A tryptophan on a β-strand, with loop and helix residues nearby, marked the site that this 93-residue minibinder covered on the bacterial ribosomal silencing factor RsfS. All structures and outcomes below came from a computational model, so they are plausible predictions that no experiment has checked.

Target sequence: MEERELLRKIIGLLDDKKGEDIVAFKINEVSSLADYILICTANSEVHARALAETLIEEMKKKGVSYIAVEGKENSQWICVDYGEIIVHIMTAASREFYHLESIWGACEKITSESIDVGK

Starting binder, the first reference: SEKEKNRRKARELRKLIEEFEKEEGVELDPKDVELILSVYEKKGSKEVFLHQMRILVVKALREKYKDDSREANKLYQEKFNKLKEKLEKVLNQ

A model of the two together, with the target as the first chain:
């Protein structure tokens, strides 16, 4: 599955489950860590865990397996690594505290509206 | 200053990373290593540093061994955890 298509599906899944402030950065020109870093806000630790579990389950149904999942024990910051796309699901407080977005601020920014969800 | 302290730690962290590369026979992308160390110098966050290093190390090991299985990824995580213990000694100074 093409990584842009995968990104669109992940954004759609998180949006459908009420993930907030979903943003992705296309980082492949400045880093080999991934093609995209995606950051999503959850309204609570319980919600963050639910988003991650739903994401993993739905992606597995599509034949896409994660490489690693981190942060389940402390659900303020959960990372689901799909290789080409790294997904961060964070409470608002943790998102503000760690400022991951500032690392990629010069990169192309993609939102649920700009990814043209549903196409 | 805090910035000078972070710069000193970044130099020590770089040495540990280089030792890991030699021990494991793996090459970490120098662009990514420099980015991760630069972010640490600016932010001073050990959590962000360790998170980014984990991604970089696991990716490099997957590329070296060309094995993406769940079992292999677990072994890559274990290899990173040994490096993490050394990195934490510097980060917690």
């Amino acid at each position: 599955m093409e990584e842009r298509e995968l990104l669109r599906k992940i954004i759609g899944l998180l949006d459908d489950k009420k993930g907030e402030d979903i943003v992705a950065f296309k980082i492949n020109e400045v880093s080999s860590l991934a093609d995209y870093i995606l950051i999503c806000t959850a309204n609570s630790e319980v919600h963050a865990r639910a988003l991650a579990e739903t994401l993993i389950e739905e992606m597995k149904k599509k034949g896409v397996s994660y490489i690693a999942v981190e942060g389940k024990e402390n659900s303020q910051w959960i990372c689901v690594d799909y290789g080409e796309i790294i997904v961060h699901i964070m409470t608002a407080a943790s998102r503000e505290f760690y400022h991951l977005e500032s690392i990629w601020g010069a990169c192309e920014k993609i939102t649920s509206e700009s990814i043209d969800v549903g196409k | 200053s805090e910035k000078e302290k972070n710069r000193r730690k970044a130099r020590e962290l770089r040495k540990l990373i280089e030792e890991f590369e030699k021990e494991e026979g793996v090459e970490l992308d120098p662009k990514d290593v420099e980015l991760i160390l630069s972010v640490y110098e600016k932010k001073g966050s050990k959590e962000v540093f360790l998170h980014q290093m984990r991604i970089l190390v696991v990716k490099a090991l997957r590329e070296k061994y060309k094995d993406d299985s769940r079992e292999a990824n677990k072994l890559y995580q274990e290899k990173f955890n040994k490096l993490k213990e050394k990195l934490e000694k510097v980060l917690n100074q």

## Variant 1: H51F

H51F, in the binder's third helix, scored about level with the reference and was not kept. Histidine had rested against the target's Trp77, and phenylalanine kept that contact while also reaching Glu70 and Cys79. The larger, more hydrophobic ring touched more of the target's strands without a predicted benefit.

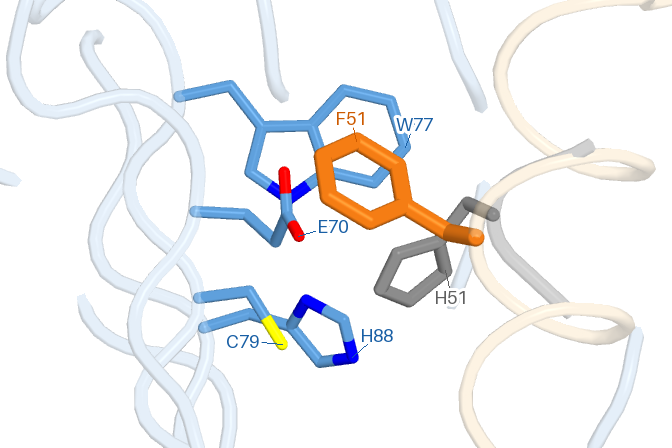
H51F, with the old side chain in gray, the new one in orange, and target residues Glu70, Trp77, Cys79 and His88 in blue. Only one of the repeated predictions is pictured each time, with dashes for its possible hydrogen bonds; a bond that most other predictions lack is treated as absent in the text.

## Variant 2: V48K

V48K, also in helix 3, was predicted to destabilize the complex severely. Valine had nestled among the target's Trp77, Tyr98 and Leu100, whereas the lysine variant could not be placed with confidence. The likely problem was burying a long, charged side chain in a hydrophobic patch.

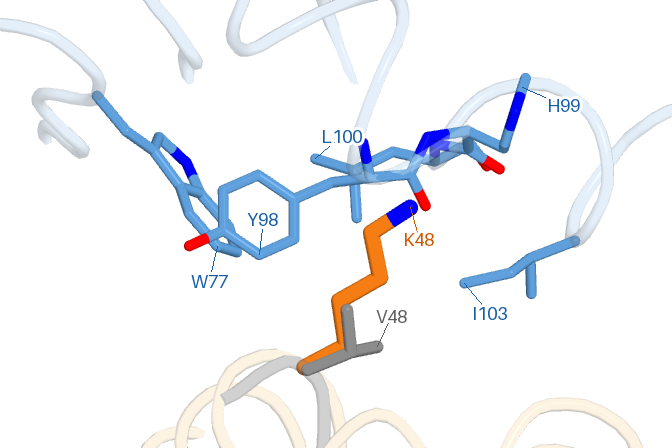
V48K laid onto the reference pose, near target residues Trp77, Tyr98 and Leu100.

## Variant 3: L56M

L56M, in helix 3, made a poorer predicted binder. Both side chains touched the target's loop residue Leu33, but binder Asp32 lost its packing against Ser32 and Leu33 and leaned on Ser31 instead. The longer methionine may have disturbed the fit around this loop, despite new contacts from binder Asp29 and Asn73.

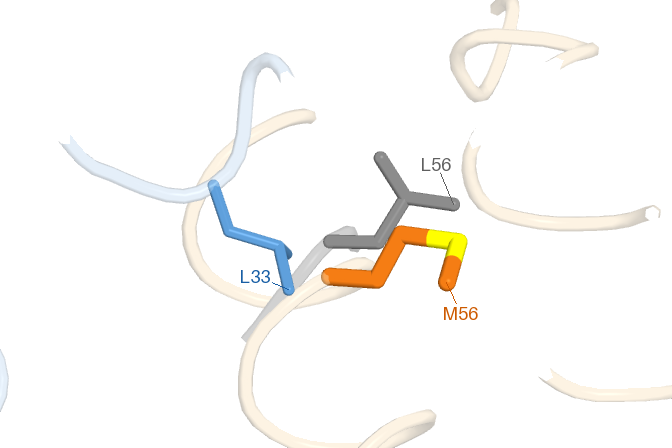
L56M beside the target's Leu33.

## Variant 4: R62V

R62V, further along helix 3, scored far below the reference. Arginine had lain against the target's Ile67, which valine hardly reached. Binder Lys59 gained backbone hydrogen bonds and a salt bridge to the target's Asp81, while packing around target Ser32 and Leu33 thinned. Arginine's reach probably mattered, and the new polar contacts did not compensate.

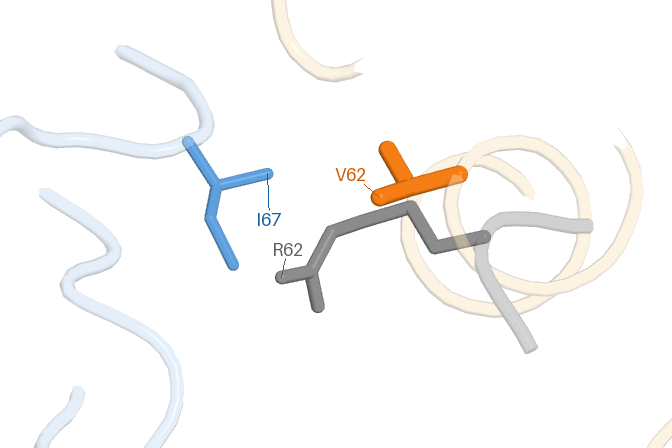
R62V beside the target's Ile67.

## Variant 5: L56A

L56A outperformed the starting design in silico and became the reference. Leucine had pressed against the target's Leu33, whereas alanine only grazed it, and binder Asp29 gained packing against target Ser32. A small, helix-friendly side chain may have let the binder settle more comfortably around this loop, even with less direct contact.

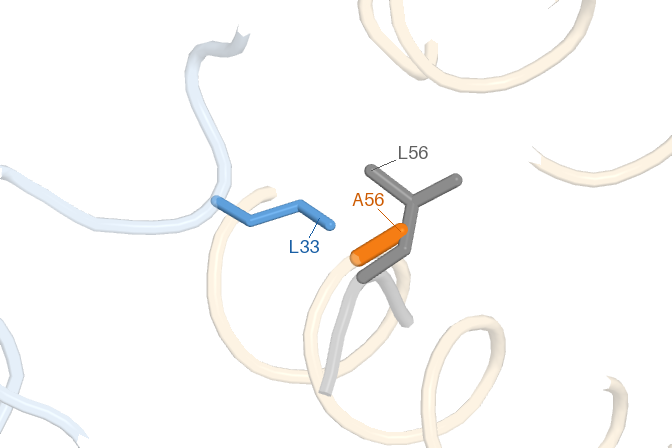
L56A next to the target's Leu33.

## Variant 6: K43R

K43R, in helix 2, was computed to be roughly neutral, so lysine stayed. Lysine had hydrogen-bonded to the target's Ser102. Arginine did too, while also bonding to the backbone of Tyr98 and His99 and lying against His99 and Ile103. That richer network brought no clear advantage in this background.

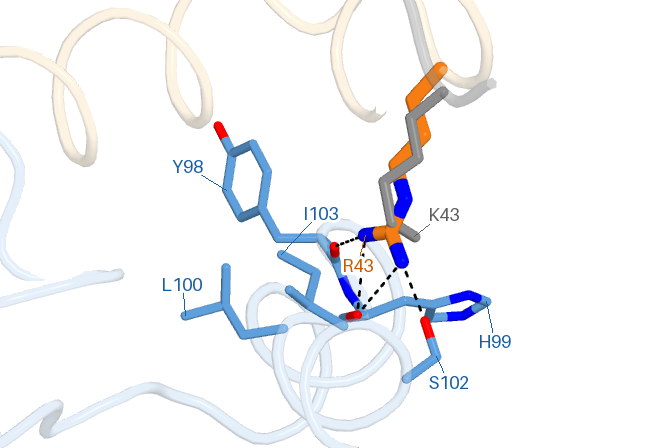
K43R with target residues Tyr98, His99, Ser102 and Ile103.

## Variant 7: H51N

H51N was predicted to stabilize the complex and joined L56A in the reference. Histidine had by then been touching the target's Trp77, Cys79 and His88, and asparagine retained only Trp77. Elsewhere, binder Arg70 gained a hydrogen bond to target Tyr66, and binder Lys31 lost contact with target Ser31. A compact polar group perhaps suited this spot near the target's Glu70 better than either ring had.

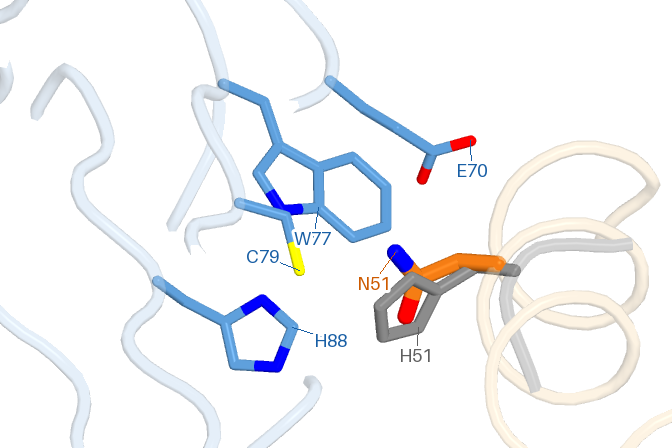
H51N among target residues Glu70, Trp77, Cys79 and His88.

## Variant 8: E47N

E47N, early in helix 3, left the prediction essentially unchanged and was not carried forward. Asparagine kept glutamate's packing against the target's Tyr98 and added a hydrogen bond to it, while the bond from binder Arg70 to target Tyr66 disappeared. The negative charge seemed dispensable here.

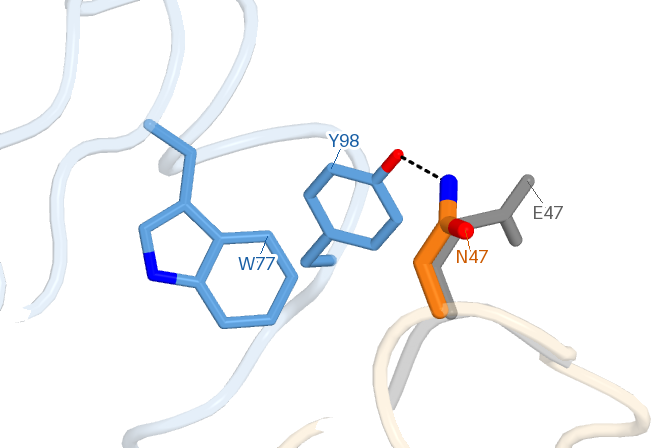
E47N with target residues Trp77 and Tyr98.

## Variant 9: R62Q

R62Q was computed to be strongly unfavorable. Arginine had packed against the target's Ile67, but no reliable binding arrangement emerged with glutamine. Since valine had also fared badly, the position probably needed arginine's length, its charge, or both.

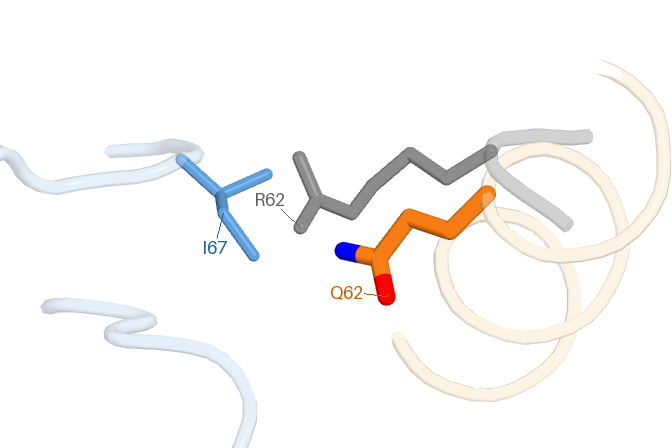
R62Q superimposed on the reference pose, beside the target's Ile67.

## Variant 10: A56F

A56F gave a far poorer predicted binder. Alanine had only brushed the target's Leu33, and with phenylalanine the binder's placement became uncertain. A bulky, rigid ring plausibly needed more room than the target's loop allowed.

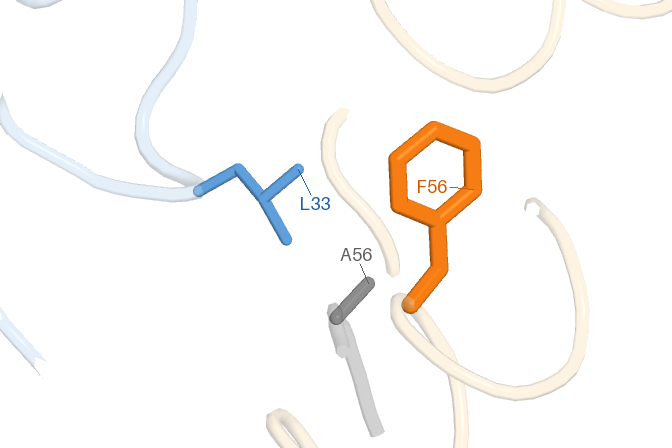
A56F near the target's Leu33.

## Variant 11: A56I

A56I underperformed the reference in silico. Isoleucine restored packing against the target's Leu33, but binder Asp32 no longer packed against target Ser32, nor binder Val48 against target Leu100. As with the other larger residues here, bulk seemed to compromise the surrounding fit, and alanine stayed.

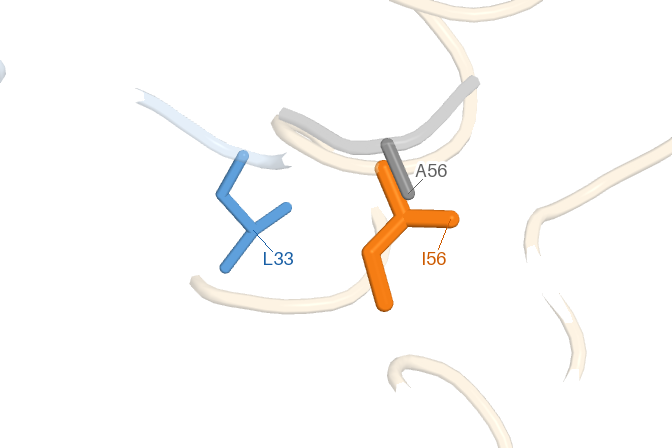
A56I alongside the target's Leu33.

## Variant 12: K31E

K31E, in helix 2, was predicted to destabilize the complex greatly. Lysine had leaned on the target's Val30, whereas glutamate found no lasting partner. Binder Asp32 and Val48 also lost some packing, although binder Lys59 gained a backbone hydrogen bond to target Ser32. Repulsion from the target's nearby Glu29 may have contributed.

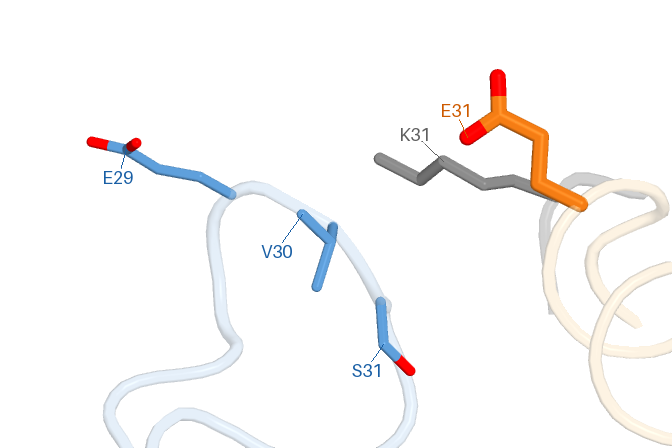
K31E with target residues Glu29, Val30 and Ser31.

## Variant 13: L35Y

L35Y, in helix 2, scored far below the reference. Leucine had sat against the target's Trp104, and the tyrosine variant yielded no trustworthy pose. Its longer ring and polar hydroxyl probably fitted poorly into a space suited to an aliphatic side chain.

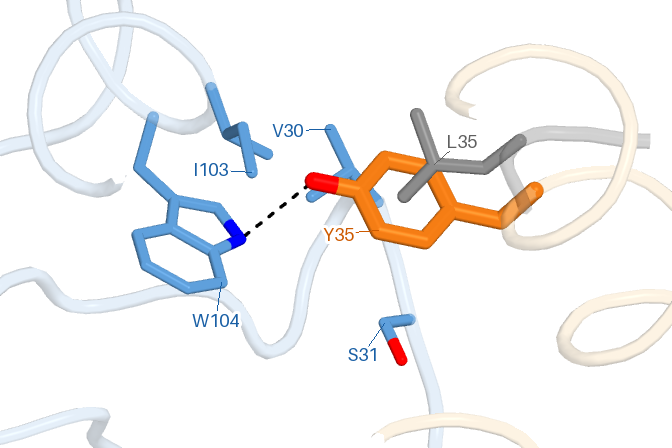
L35Y among target residues Val30, Ser31, Ile103 and Trp104.

## Variant 14: E47Y

E47Y performed much like the reference in silico and was not kept. Tyrosine lay against the target's Tyr98, as glutamate had. With acidic, amide and aromatic side chains all faring alike, this position appeared tolerant.

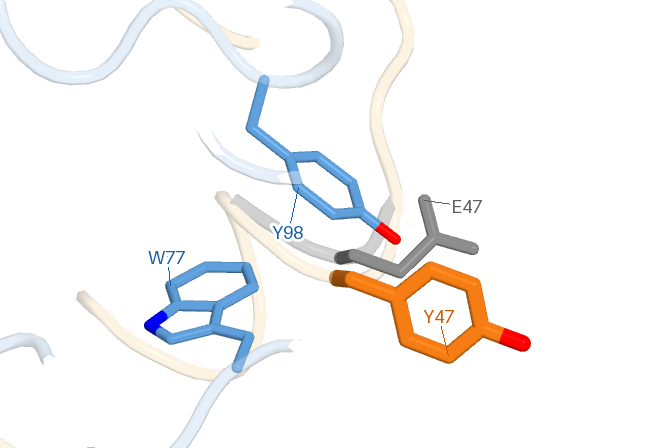
E47Y near target residues Trp77 and Tyr98.

## Variant 15: N73L

N73L, in helix 4, was computed to be highly unfavorable. Both residues touched the target's Ile67. Binder Arg70 lost its hydrogen bond to target Tyr66, while binder Arg54 gained a salt bridge to target Asp81. E47N had lost the same hydrogen bond harmlessly, so the contacts did not explain so large a drop.

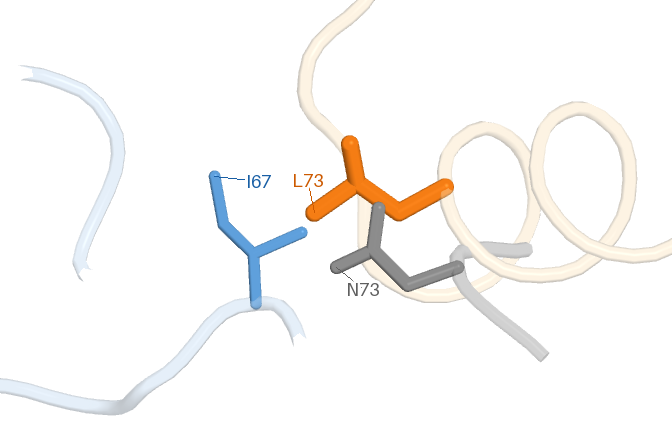
N73L beside the target's Ile67.

## Variant 16: K43R

K43R, now made alongside both L56A and H51N, gave a better predicted binder and was kept. Arginine preserved lysine's hydrogen bond to the target's Ser102, again bonded to the backbone of Tyr98 and His99, and packed against His99 and Ile103. This time it made a further hydrogen bond to His99. Its broad guanidinium group likely suited this cluster of acceptors, though the earlier neutral result suggested a benefit that depended on context.

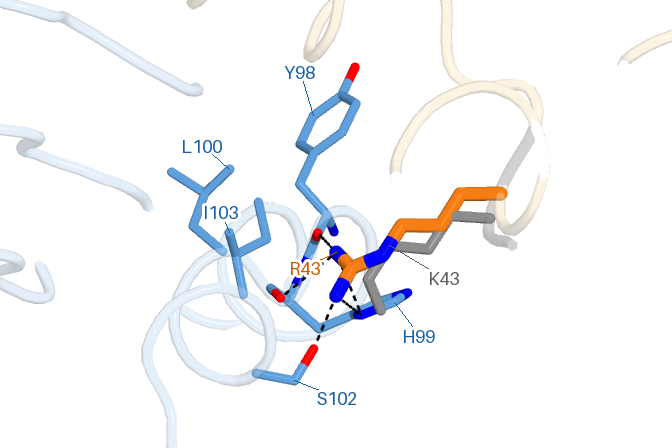
K43R among target residues Tyr98, His99, Leu100, Ser102 and Ile103.

## What the predictions favored

The best design combined K43R, H51N and L56A. It scored far above the start, and its interface was modelled with confidence.

Final binder: SEKEKNRRKARELRKLIEEFEKEEGVELDPKDVELILSVYEKRGSKEVFLNQMRIAVVKALREKYKDDSREANKLYQEKFNKLKEKLEKVLNQ

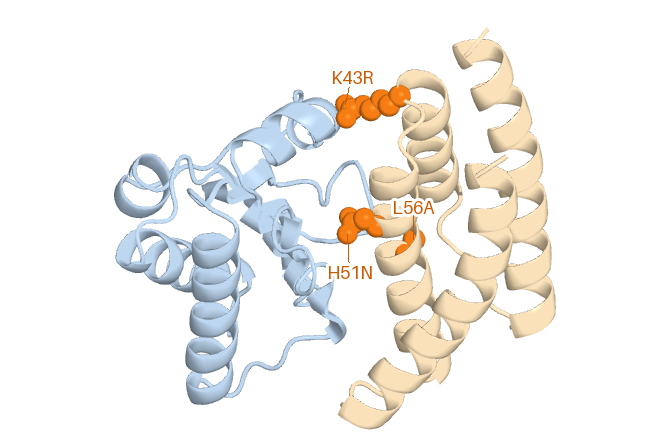
The whole final complex, with the target in pale blue, the binder in pale orange, and the side chains changed by K43R, H51N and L56A as orange spheres.

The predictions favored modest aliphatic side chains against the target's aromatic residues: binder Val48 against Trp77 and Tyr98, and binder Leu35 against Trp104. Around them, they preferred long, basic side chains, with binder Lys31 at target Val30, Arg62 at target Ile67 and, in the final background, Arg43 at target His99 and Ser102.

Asparagine was the best residue tried at binder position 51, where it finally touched target Trp77 and hydrogen-bonded to Glu70, and it far outperformed leucine at position 73. Position 56 did best with alanine, while position 47 was permissive. Binder Asp32 bonded to the target's Ser31 to Leu33 loop, and binder Arg54 paired with target Glu70 and Asp81, but neither was varied.

The replacements to avoid, by these predictions, were a charge at binder position 48, an acid at 31, a large ring at 35, bulk at 56, a shorter neutral residue at 62 and leucine at 73.